# Mutating a minibinder against a Bowdeniella UPF0102 protein

Target, UPF0102 protein SAMN02910418_02082 from Bowdeniella: MPGGLCSMSTHNQRLGTYGEDTAAAYLVSHGYQIIDRNWRCAAGEVDIVAKASGGPICLVEVKTRSTFAYGHPAESITRAKIARMRQVAGYWRREKGGPHPVRLDLICVDASGTTPQVWHLEGADR

Starting binder, 76 residues: MLTPAMLKFFKLLIRRKNKILLFFFQIFIQAVERGGLEGLSPEELDRRFKEFMEEPIREFYDEEEARELIEELRRA

Structure prediction before any mutation:
Amino acid sequence: MPGGLCSMSTHNQRLGTYGEDTAAAYLVSHGYQIIDRNWRCAAGEVDIVAKASGGPICLVEVKTRSTFAYGHPAESITRAKIARMRQVAGYWRREKGGPHPVRLDLICVDASGTTPQVWHLEGADR
Amino acid sequence: MLTPAMLKFFKLLIRRKNKILLFFFQIFIQAVERGGLEGLSPEELDRRFKEFMEEPIREFYDEEEARELIEELRRA
Repeated sequence: MPGGLCSMSTHNQRLGTYGEDTAAAYLVSHGYQIIDRNWRCAAGEVDIVAKASGGPICLVEVKTRSTFAYGHPAESITRAKIARMRQVAGYWRREKGGPHPVRLDLICVDASGTTPQVWHLEGADR
Repeated sequence: MLTPAMLKFFKLLIRRKNKILLFFFQIFIQAVERGGLEGLSPEELDRRFKEFMEEPIREFYDEEEARELIEELRRA
């Protein structure tokens, strides 16, 4: 029965998965190591955890857009306040630990054309 | 190509050092420069700009801050 009940959420799931896969490939091509994906804790979740070469652990939120002209609505991502991302970072440090600083990043994937365009903001809360 | 409204809002974002919204502003500008919004009148370009910017405002700011930013955006 999965197809009949979740046609709208299946579409959103596929777009989100495409965006996350695209963002992960972008990060790998730019020298990042993917540590984890869809990591969850009591404060919420983060889409990608990546380590910059020689640099910080990056908690990356991915926003995917399928149309540029009218960025509307039912499918918009409603979750990424900076305060919540900072809370997730706190849980990451506690559970995974390590000597590396943690940085909060955004990636926007524009999926409206035949080739995705990727934009990366390093240090979104700084 | 910046319309007066886009320029006014850009200056607000610079003054407030609003890194997230400047990020999305650049994404919109690049779409204009790549020809994705060719042939639009300045009025239609402003409408598209304001619609584009409202989404990240609502996503990254709480309701009170988002309302204030959207009012500034619409006033621009």

The site centred on the target's strands. Binder helix 2 lay against a largely nonpolar patch of target Phe68, Leu106, Cys108 and Trp119, while helix 3 faced the target's positively charged Lys63 and Arg65. Every structure and effect described here was computed, and none was confirmed by experiment. All mutations were in the binder, each design being made from the running best and compared with it.

## The two contact helices

F24W+I27T+E59H was predicted to be strongly deleterious. Binder Phe24 had packed against target Lys63, Ile27 had filled the nonpolar patch, and Glu59 had formed a salt bridge with the same lysine. The mutant could not be placed reliably, and the three effects could not be separated.

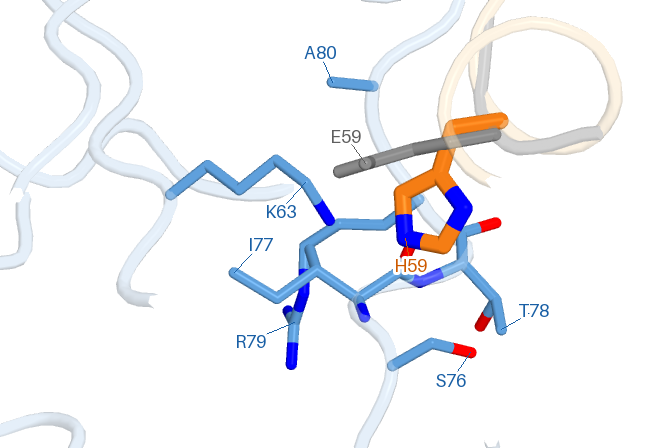
E59H laid onto the earlier pose near target Lys63 and Ser76 to Ala80, with the old side chain gray, the new one orange and target residues blue. In every panel, a dashed line is a polar contact in that particular model; the text follows the consensus of the predictions, so the two can differ.

With F28L+E44I+E55D, the modelled interaction got much weaker, and no dependable pose emerged. Of the three binder residues, only Glu55 had steadily touched the target, pairing with its Lys63 and Arg65. Aspartate keeps the charge but may have fallen short, although the other mutations could also have contributed.

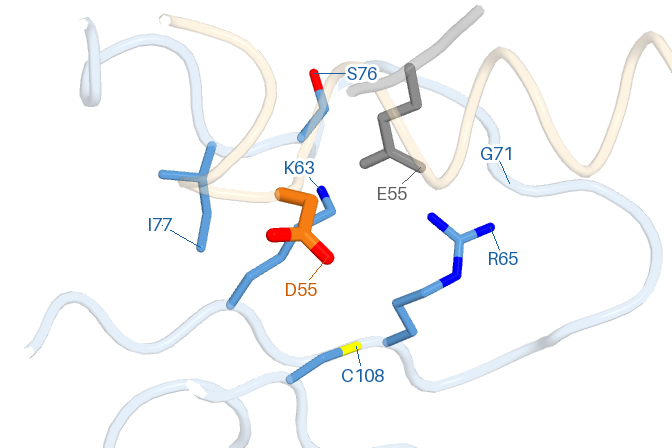
E55D laid onto the earlier pose near target Lys63 and Arg65.

I27M was predicted to destabilize the complex. In helix 2, methionine still reached target Cys108 and Trp119 but lost Phe68, while target Leu106 traded binder Ile20 for Phe23 and Phe24. The flexible, unbranched chain probably fitted less well than isoleucine.

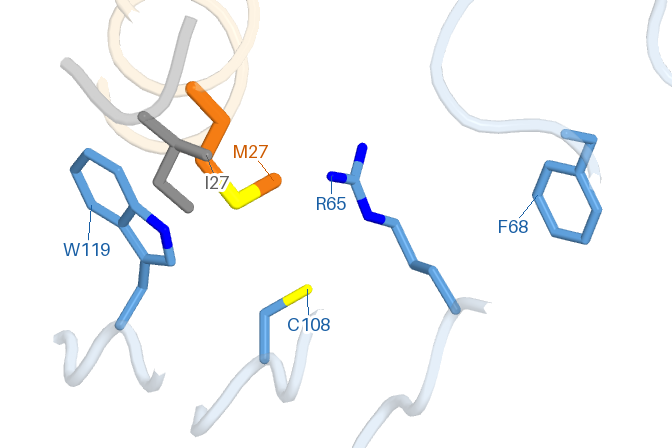
I27M among target Arg65, Phe68, Cys108 and Trp119.

F24D+E51M+E63Q weakened the modelled interaction and left the pose uncertain. Binder Phe24 had rested on target Lys63 and binder Glu51 on target Tyr70, whereas binder Glu63 had no steady partner. A charge beside the nonpolar patch may have been costly, but it was not tested alone.

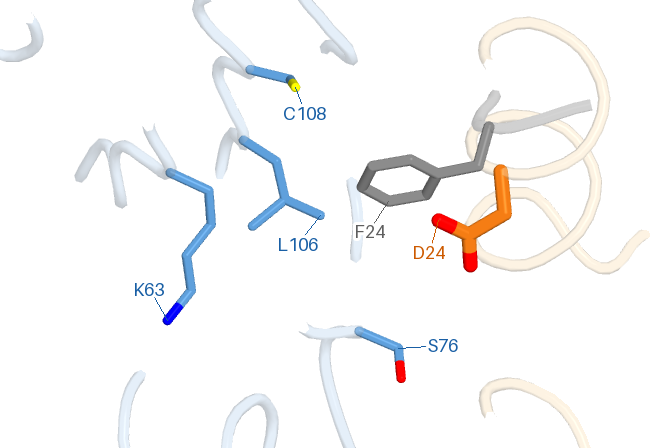
F24D near target Lys63, Ser76, Leu106 and Cys108.

F60V was predicted to be deleterious. The binder's ring in helix 3 had packed on target Leu106; valine only grazed target Ile77 and Arg79. Binder Ile20 and Phe24 also lost contacts, suggesting that the large ring supported neighbouring packing. A new hydrogen bond from binder Gln30 to target Trp119 did not compensate.

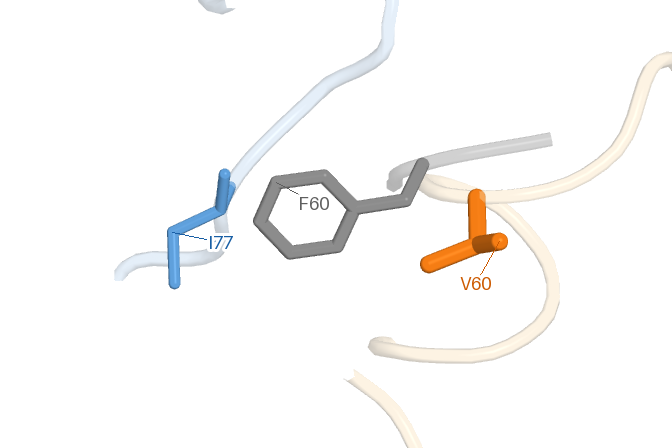
F60V near target Ile77, with the old binder laid onto the new pose.

For E55S, the prediction was a severely destabilized complex, with no reliable pose. Binder Glu55 had bridged both Lys63 and Arg65 of the target. Serine is short and neutral, so losing those charge pairs was the likely cause.

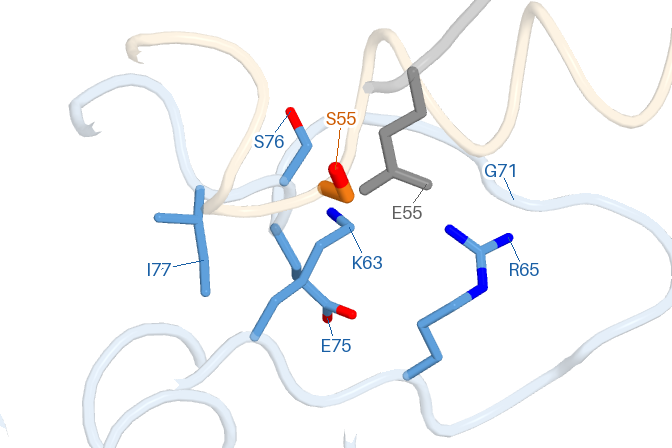
E55S laid onto the earlier pose near target Lys63 and Arg65.

F23T made the modelled interaction far weaker, and the binder's placement became doubtful. Its Phe23 had spanned target Cys108, Trp119, His120 and Leu121. A small, polar threonine presumably could not cover so broad a surface.

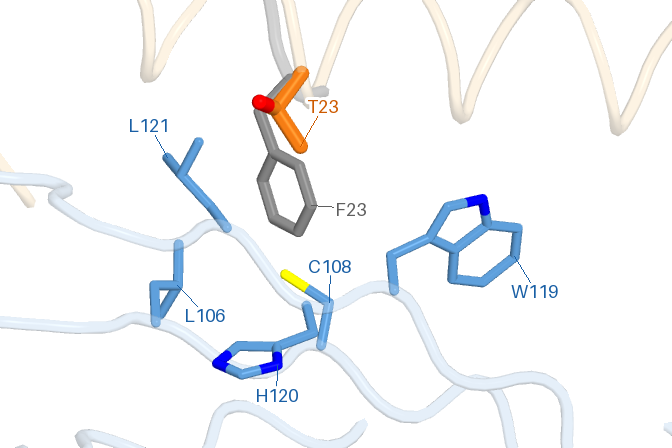
F23T near target Leu106, Cys108, Trp119, His120 and Leu121.

F24V+Q30N+E44P was predicted to be highly deleterious and gave no trustworthy pose. It shortened two binder side chains, those that had packed on target Lys63 and Trp119, and put a proline into helix 3. Lost packing or a disturbed helix could each have been responsible.

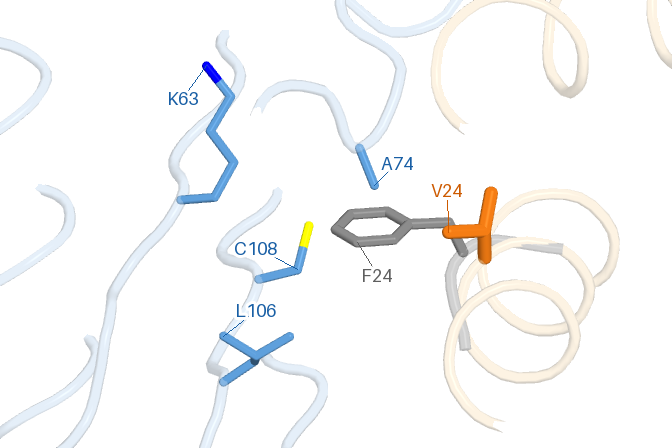
F24V near target Lys63, Ala74, Leu106 and Cys108.

## Around target Trp119 and Lys63

Q30R was predicted to be neutral, and the running best stayed unchanged. Arginine lay against target Trp119 as glutamine had, though binder Ile27 lost touch with target Phe68. The added charge found no partner.

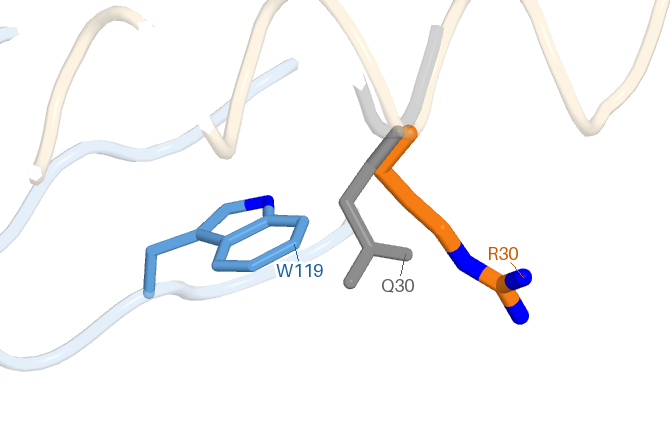
Q30R beside target Trp119.

Under E59R, the modelled interaction got weaker and the pose could not be established. Binder Glu59 had paired with target Lys63, despite lying near the like-charged target Glu61. Reversing the charge probably replaced attraction to the lysine with repulsion.

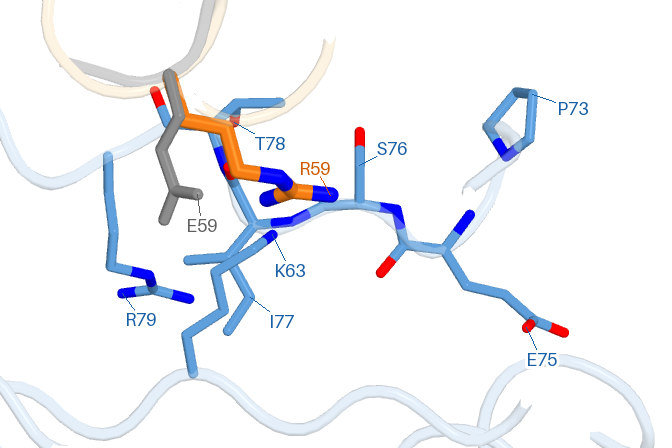
E59R laid onto the earlier pose near target Lys63 and Glu75 to Arg79.

Q30H was predicted to stabilize the complex and became the running best. Histidine kept the contact with target Trp119, and binder Gln26 now packed there too. A flat ring may have suited the tryptophan better than the flexible glutamine or arginine.

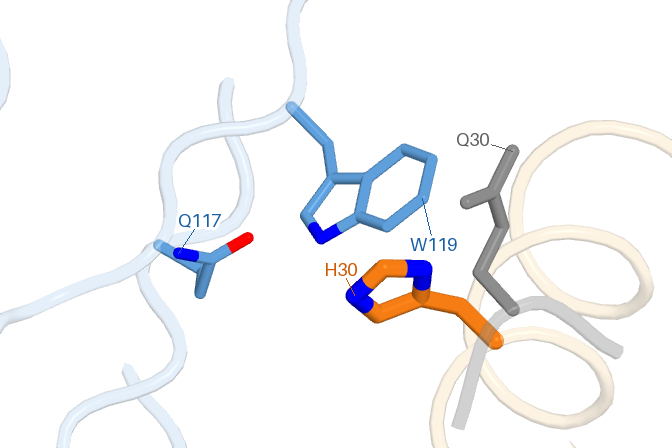
Q30H beside target Gln117 and Trp119.

I27L, made on the Q30H design, was predicted to be strongly deleterious. Leucine touched the same target residues as isoleucine: Phe68, Cys108 and Trp119. Elsewhere, binder Gln26 left target Trp119, Glu55 stopped packing on target Lys63, and Glu59 lost a backbone hydrogen bond to target Ala80. The different branching may have altered how the binder sat, though the local contacts did not explain so large an effect.

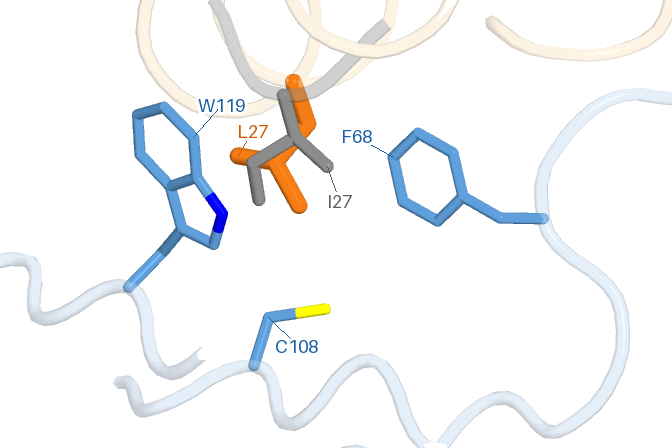
I27L among target Phe68, Cys108 and Trp119.

I27T+R58E+Y61M greatly weakened the modelled interaction. In a shifted pose, binder Thr27 hydrogen-bonded to target Arg65 but no longer packed on target Phe68. Binder position 58 lost a marginal contact with target Arg79, and position 61 its backbone bond to target Ala80. Binder Lys19 also lost its bond to target Glu122. New packing by binder Phe24 and Phe28 did not offset these losses, which could not be assigned to one mutation.

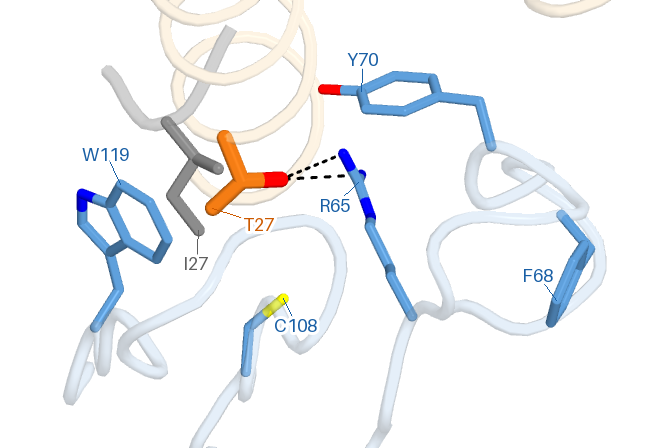
I27T near target Arg65, Phe68, Tyr70, Cys108 and Trp119.

## The ends of helix 2 and the adjoining helices

K19R was predicted to be beneficial and joined Q30H in the running best. Both side chains hydrogen-bonded to the backbone of target Glu122 and Gly123, so the contacts alone did not explain the gain. Arginine's several donors may have met those carbonyls with better geometry.

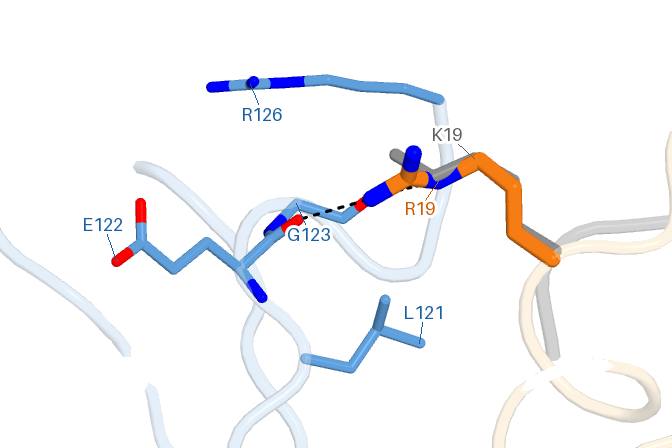
K19R beside target Leu121, Glu122, Gly123 and Arg126.

With A31L+E63L+A66L, the complex was predicted to be much less stable. Binder Ala31 had no steady contact in the running best, and leucine reached target Phe68. However, binder positions 63 and 66 in helix 4 lost their light contact with target Arg79, and binder Phe24, Phe52 and Glu55 lost packing on target Lys63 or Arg65. One new nonpolar contact apparently could not make up for these.

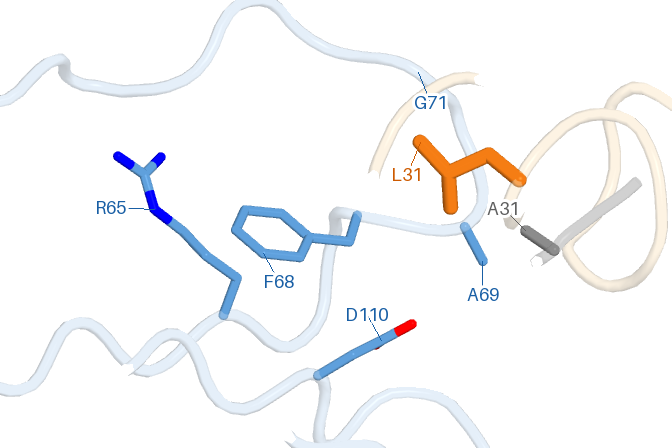
A31L near target Arg65, Phe68 and Asp110.

R19Q made the modelled interaction much weaker. The binder's glutamine gave up the backbone bonds to target Glu122 and Gly123, instead packing on target Arg126 and bonding to its backbone. Taken with the lysine and arginine results, this suggested a need for a long, positively charged donor.

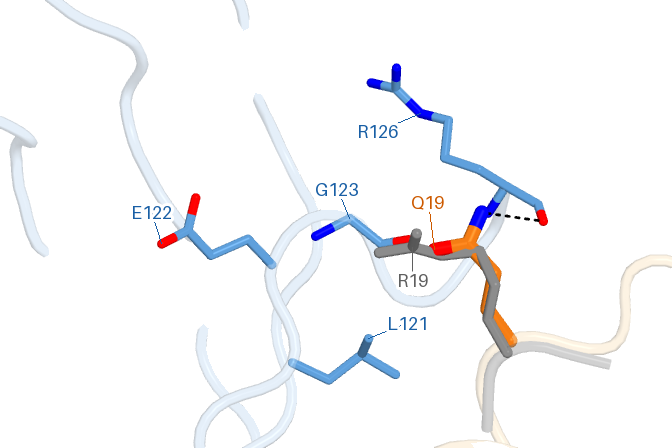
R19Q beside target Leu121, Glu122, Gly123 and Arg126.

A31E+P56E+E59D was predicted to be strongly beneficial and became the running best. Binder Pro56 had made no steady contact, whereas Glu56 formed salt bridges with target Lys63 and Arg65 and packed on that lysine, as binder Glu55 ceased to. Removing proline may also have steadied helix 3. Binder Asp59 kept the salt bridges to target Lys63 and Lys81 and the backbone bonds to Ala80 and Lys81, while escaping the like charge of target Glu61. Binder Glu31 gained packing on target Phe68, though close to the target's negative Asp110. The gain could be credited only to the three together.

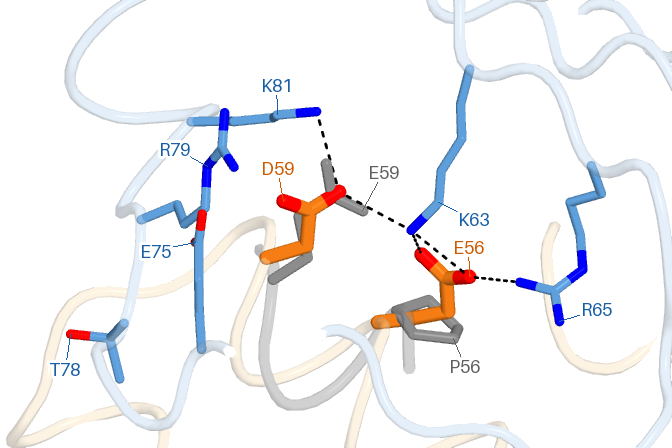
E59D and P56E near target Lys63, Arg65, Arg79 and Lys81.

## What the target asks of a binder

The best design overall carried K19R+Q30H+A31E+P56E+E59D. Its modelled interaction was far stronger than that of the starting binder, and its interface was predicted with confidence.

Final sequence: MLTPAMLKFFKLLIRRKNRILLFFFQIFIHEVERGGLEGLSPEELDRRFKEFMEEEIRDFYDEEEARELIEELRRA

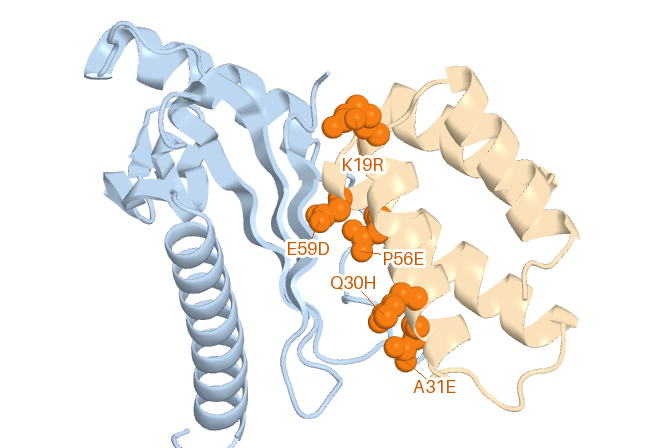
The final complex, with the target pale blue, the binder pale orange and side chains that differ from the start as orange spheres.

The predictions favored a closely fitted nonpolar core over target Phe68, Leu106, Cys108 and Trp119, with large rings at binder positions 23 and 60 and isoleucine at 27. Binder Ile20, Phe24 and Phe52 added packing, though none was mutated alone. At the edges, they favored binder Arg19 against the backbone of target Glu122 and Gly123, and binder His30 against target Trp119.

Opposite target Lys63, Arg65 and Lys81, they favored an acidic helix 3: Glu55, with Glu56 and Asp59 supported as part of a combination. They argued against shrinking the binder's core rings, replacing Ile27 even with leucine or methionine, placing a shorter neutral residue at 19 or 55, and putting a positive charge at 59.